# A helical minibinder on the surface of a bacterial GTP-binding protein

The surface covered by the binder was largely helical, with a pair of valines and a few aromatic rings set among charged side chains, and loops along its border. It belonged to a bacterial GTP-binding protein, possibly represented here by a single domain.

Target sequence: MIQKHILTEEFPEFAEKIHTLKVEDAHFKKLFDEFDELDHEIYRIESDAEPAADETLNDLRVKRVHLKDGIYQYLTSK

Starting minibinder, 69 residues: SEERREKLRFYRRLLRDYRREFREQKSRVRRKIEAADDEEERERYSERYARVKRNERRYIEIIERLERR

Backbone model:
Amino acid sequence: MIQKHILTEEFPEFAEKIHTLKVEDAHFKKLFDEFDELDHEIYRIESDAEPAADETLNDLRVKRVHLKDGIYQYLTSK
Amino acid sequence: SEERREKLRFYRRLLRDYRREFREQKSRVRRKIEAADDEEERERYSERYARVKRNERRYIEIIERLERR
């Protein structure tokens, strides 16, 4: 099943912190927006709403992994 | 430590979710191979299947490297 990656579901233990940081922390807001935009792009490609080469999809997935990792590191540091 | 255990859970959850995504992608491509009426089309989807498998391995290696940091 093709699914969007909802950040509070990816990080359930940080759901409350995510809501707070989205409003109070400009750096986190930027990371959140970058993740949401990237995930939406991946979703469109996986659902065939937007054509793309396999290598493009794979590069975007790698980027998403690095963003998830960076967000996790930021959440545990705060 | 609790911090180390939480980190392990995060990366293991990440691996589980992405293995599921690749399994689903492989299944979709496999169905296209099985449905192809044209040898050229079947070969194209077979090549796609091989690329999905290589990318799955690459992706898993990236996650494992991140965990080891």

All structures and binding effects described here were computed, and none was measured. Each mutant was compared with its parent, the best design up to that point.

## Polar contacts along the two binder helices

E6H/K7L changed the binder's first helix, where Glu6 grazed target Tyr72 and Lys7 hydrogen-bonded to it through the backbone. The mutant was predicted to engage the target far less strongly than the parent did. No reliable pose emerged, so contacts could not explain the loss.

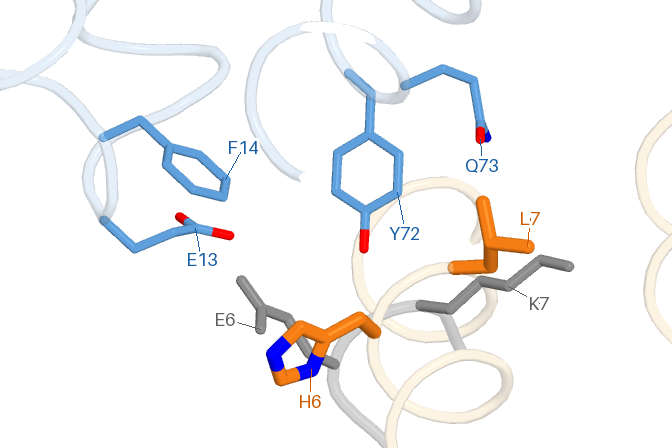
E6H/K7L laid onto the parent's pose, with old side chains gray, new ones orange, and target Glu13, Phe14, Tyr72 and Gln73 blue. The close-ups each come from a single predicted structure, whose polar contacts are dashed; the text follows the consensus of the predictions, so the two can differ.

Y11N/Q25W replaced first-helix Tyr11 and Gln25, which hydrogen-bonded to target Asp69 and Arg61, respectively. Relative to the parent, the pair greatly weakened the modelled association and left the binder's placement uncertain. Either hydrogen bond may have mattered.

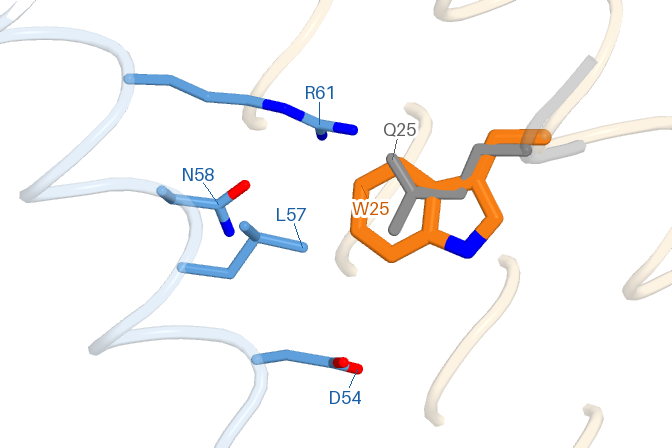
Q25W laid onto the parent's pose, near target Asp54, Leu57, Asn58 and Arg61.

In E24L/L66H, the original Glu24 lay against target Met1 and bonded to its backbone, while Leu66, on the second helix, rested on target Asp69. Predicted affinity fell sharply. Without a dependable pose, neither mutation could be singled out.

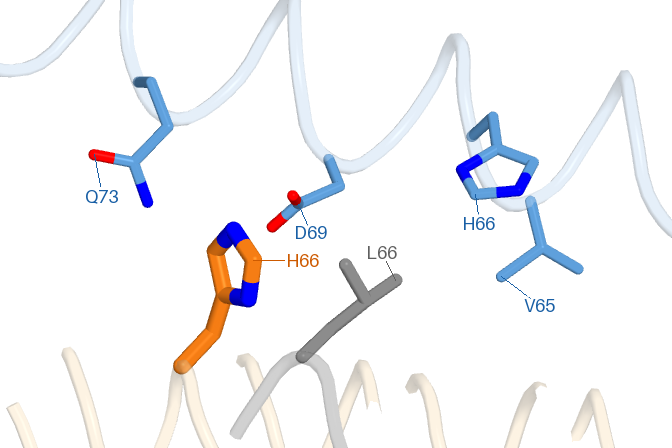
L66H beside target Val65, His66, Asp69 and Gln73.

E6L/N55F altered Glu6, at the edge of target Tyr72, and second-helix Asn55, which touched and hydrogen-bonded to target Asn58. It yielded a tighter predicted binder and became the parent. Leu6 lay against target Glu13, and Phe55 covered target Asp54 and Asn58. Nonpolar packing on the carbon portions of these polar residues probably helped, although the two contributions were not separated.

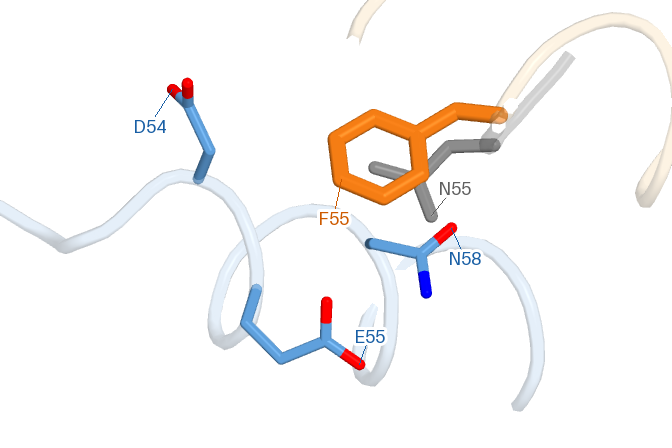
N55F beside target Asp54, Glu55 and Asn58.

## The middle of the target helix

F10H/Y59L changed an aromatic residue on each binder helix. Phe10 touched target Phe11, Asp69 and Tyr72, while Tyr59 touched target Asn58, Arg61 and Val62 and bonded to the Asn58 backbone. The mutant was computed to engage the target much less strongly than the parent did. It gave no trustworthy pose from which to read a cause.

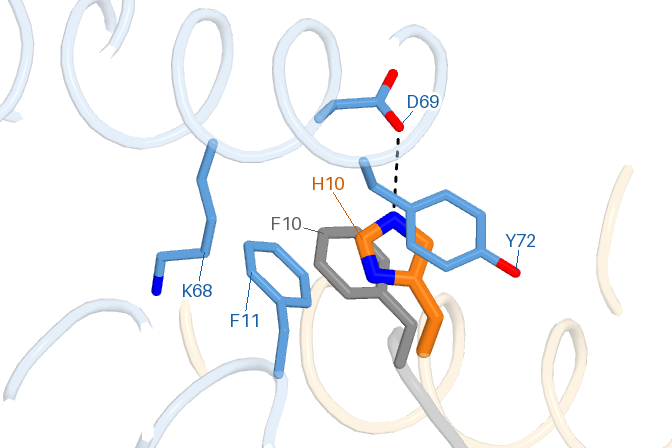
F10H among target Phe11, Lys68, Asp69 and Tyr72.

Y18A/E41S removed the ring of first-helix Tyr18, which hydrogen-bonded to target Arg64 and leaned on it and Val65. Second-helix Glu41 had no lasting target contact. Relative to the parent, the pair greatly strengthened the predicted association, and both mutations were kept. Neither new residue held a contact, but binder Phe55 shifted from target Asp54 to Val62, and binder Ile63 met target Val65. Removing the ring may have let the helices settle onto the valines, though a contribution from Ser41 could not be excluded.

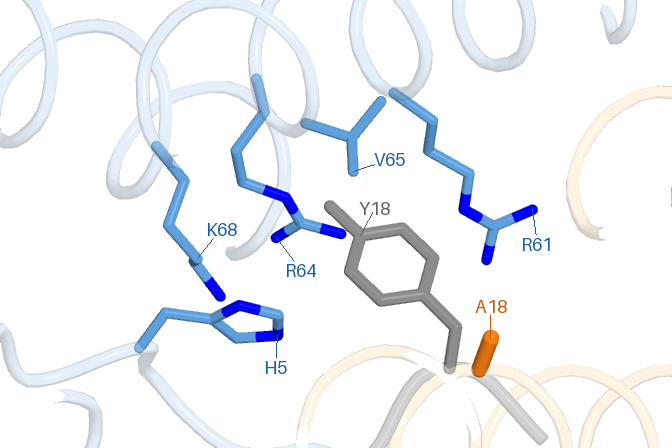
Y18A facing target His5, Arg61, Arg64, Val65 and Lys68.

E21Q neutralized first-helix Glu21, which formed a hydrogen bond with target His5 and a salt bridge with Arg64. Expected affinity was essentially unchanged, and the parent was retained. Gln21 lay along target Arg61 and hydrogen-bonded to Arg64, while binder Arg28 reached target Glu46 and Asp48. These contacts may have offset the lost ones.

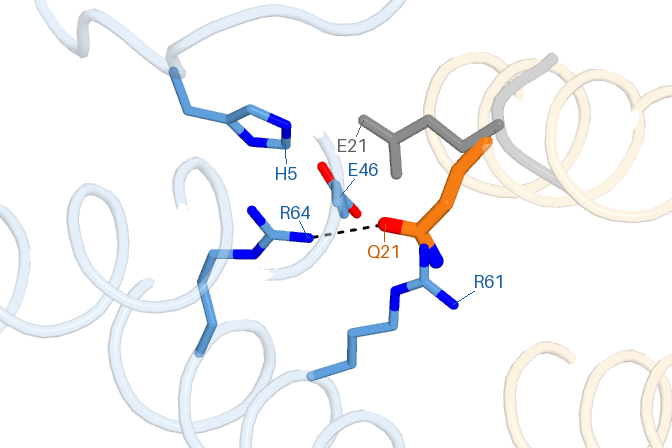
E21Q among target His5, Glu46, Arg61 and Arg64.

Y59W enlarged the binder ring lying across target Arg61, Val62 and Val65. Applied to the parent, it yielded a far looser predicted binder. Trp59 touched the same residues, so its contacts did not explain the loss. The bulkier indole may have disturbed the seating of the helices.

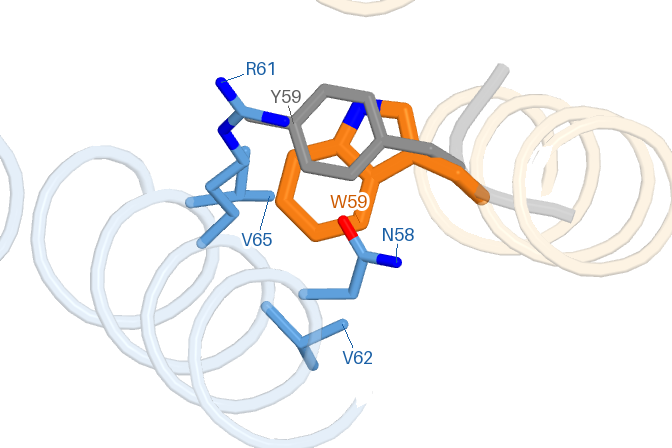
Y59W against target Asn58, Arg61, Val62 and Val65.

## Basic side chains at the rim

R28K changed first-helix Arg28, which only brushed target Ile2. The mutant was predicted to engage the target more strongly than the parent did, and was carried forward. Lys28 formed a salt bridge with target Asp48 and a hydrogen bond to the Glu46 backbone. Its compact charged group appeared to suit this acidic patch.

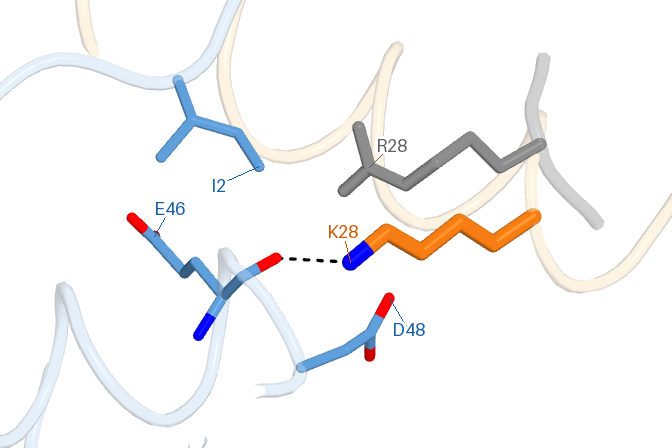
R28K near target Ile2, Glu46 and Asp48.

K7I replaced the binder lysine that made a backbone hydrogen bond to target Tyr72. It did not appreciably alter the modelled association and was not kept. Ile7 only skimmed that tyrosine, suggesting that this position asked little of its side chain.

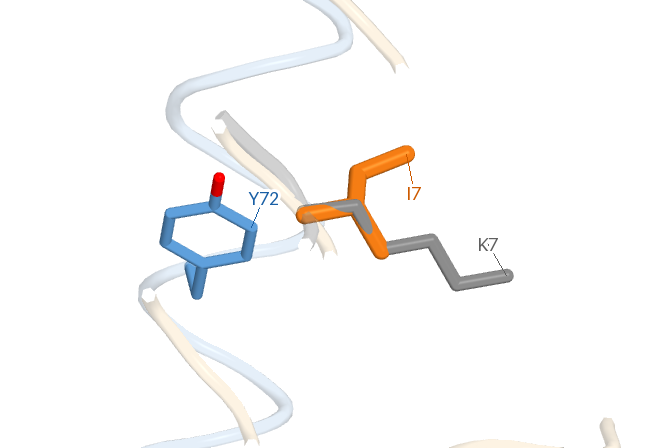
K7I beside target Tyr72.

In R9N/Y59L, the original first-helix Arg9 formed a salt bridge with target Glu13, while Tyr59 covered target Arg61, Val62 and Val65 and bonded to the Arg61 backbone. Predicted affinity stayed about level, and the parent stood. Asn9 made no persistent contact, but Leu59 covered the same patch as the tyrosine. Given the tryptophan result, moderate hydrophobic bulk seemed more important here than a ring.

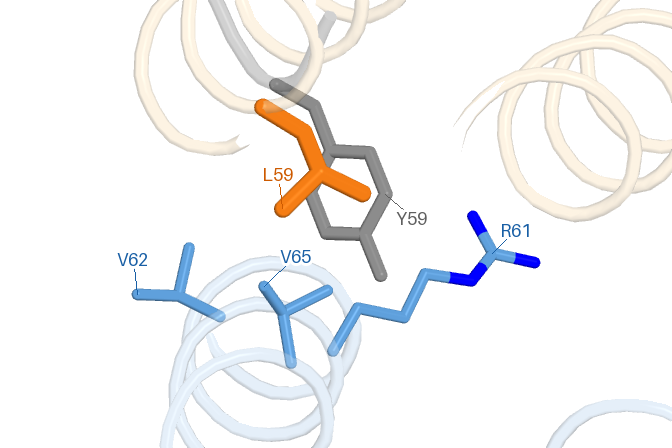
Y59L against target Arg61, Val62 and Val65.

## The aromatic patch and the polar site at target His5

F10H/E56H replaced Phe10, nestled among target Phe11, Lys68, Asp69 and Tyr72, and second-helix Glu56, which had no stable target partner. It yielded a binder predicted to be roughly equivalent to the parent and was not adopted. His10 retained both aromatic neighbors and hydrogen-bonded to target Asp69, perhaps compensating for reduced packing. His56 remained unengaged.

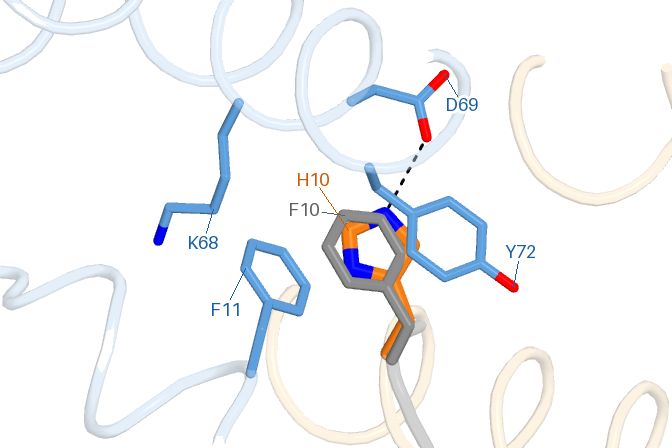
F10H with target Phe11, Lys68, Asp69 and Tyr72.

R20H/E21Y changed adjacent first-helix residues. Arg20 hydrogen-bonded to target Gln3 and the Met1 backbone, and Glu21 held target His5 and Arg64 despite the nearby like charge of Glu46. The mutant was computed to engage the target less strongly than the parent did. His20 scarcely reached target Met1, and Tyr21 simply rested on target Arg61. Lost polar bonds at either position were a plausible cause.

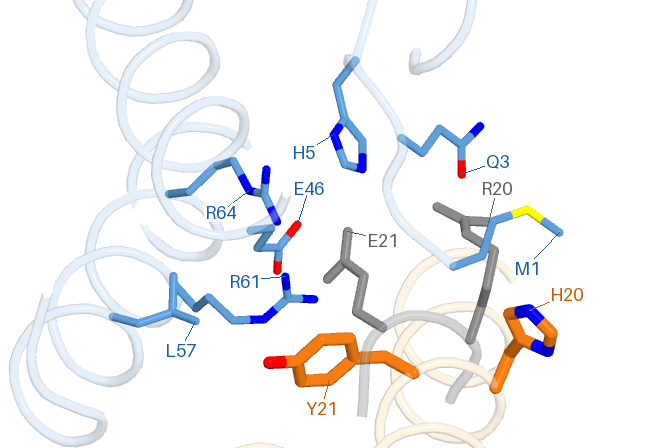
R20H/E21Y near target Met1, Gln3, His5, Arg61 and Arg64.

F10H alone replaced the binder's phenyl ring beside target Phe11, Lys68, Asp69 and Tyr72. It left the predicted association about the same, and Phe10 stayed. His10 again combined aromatic packing with a hydrogen bond to target Asp69. The earlier loss with F10H/Y59L therefore probably reflected the combination, or the different parent of that mutant.

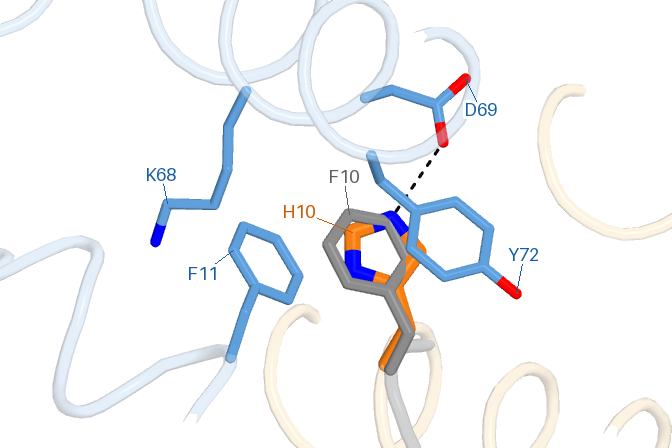
F10H beside target Phe11, Lys68, Asp69 and Tyr72.

F10L put an aliphatic side chain in place of the same ring. Relative to the parent, expected affinity was lowered. Leu10 still touched target Phe11 and Tyr72, but not Lys68 or Asp69. It apparently supplied neither the broad face of phenylalanine nor the compensating hydrogen bond of histidine.

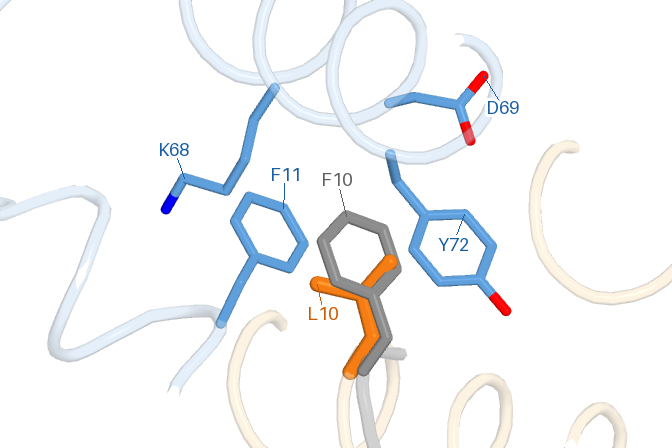
F10L among target Phe11, Lys68, Asp69 and Tyr72.

F10Y/E21H added a hydroxyl to that ring and replaced the binder glutamate linking target His5 and Arg64. The pair yielded a much looser predicted binder. Tyr10 kept only its aromatic partners, and His21 made little more than a glancing contact with target Arg61. Losses at either site could have been responsible.

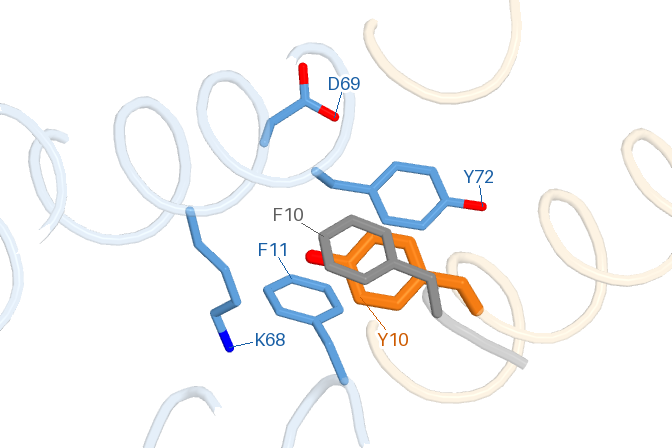
F10Y among target Phe11, Lys68, Asp69 and Tyr72.

## The interface as a whole

The best design carried E6L/Y18A/R28K/E41S/N55F and was predicted to bind far more strongly than the starting one, with a confidently modelled interface.

Final sequence: SEERRLKLRFYRRLLRDARREFREQKSKVRRKIEAADDEESRERYSERYARVKRFERRYIEIIERLERR

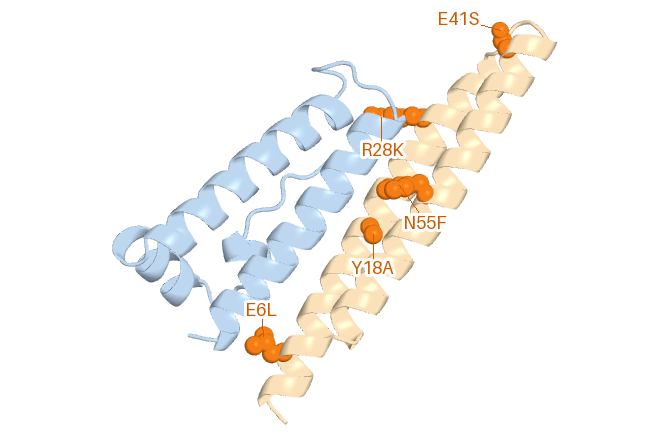
The final complex, with the target pale blue, the binder pale orange and side chains differing from the start as orange spheres.

The predictions favored hydrophobic cover for target Val62 and Val65, supplied by binder Leu14, Phe55, Tyr59, Ile62 and Ile63. Position 59 accepted tyrosine or, in the later parent, leucine. Against target Phe11 and Tyr72, binder position 10 preferred a flat ring that also engaged target Asp69, either phenylalanine or histidine. Leu6, Phe55 and the small Ala18 belonged to favored mutants, although each arrived as part of a pair.

Around this center, the predictions favored complementary polar groups: binder Lys28 for target Asp48, and glutamate or glutamine at binder position 21 for target Arg64. Binder Tyr11, Arg20, Glu24 and Gln25 supplied hydrogen bonds whose individual worth remained unresolved, whereas positions 7, 9 and 56 tolerated change. The clearest choices to avoid were tryptophan at 59 and leucine at 10. Paired mutations also argued, less directly, against rings at 21 and against changing 10 and 59 together.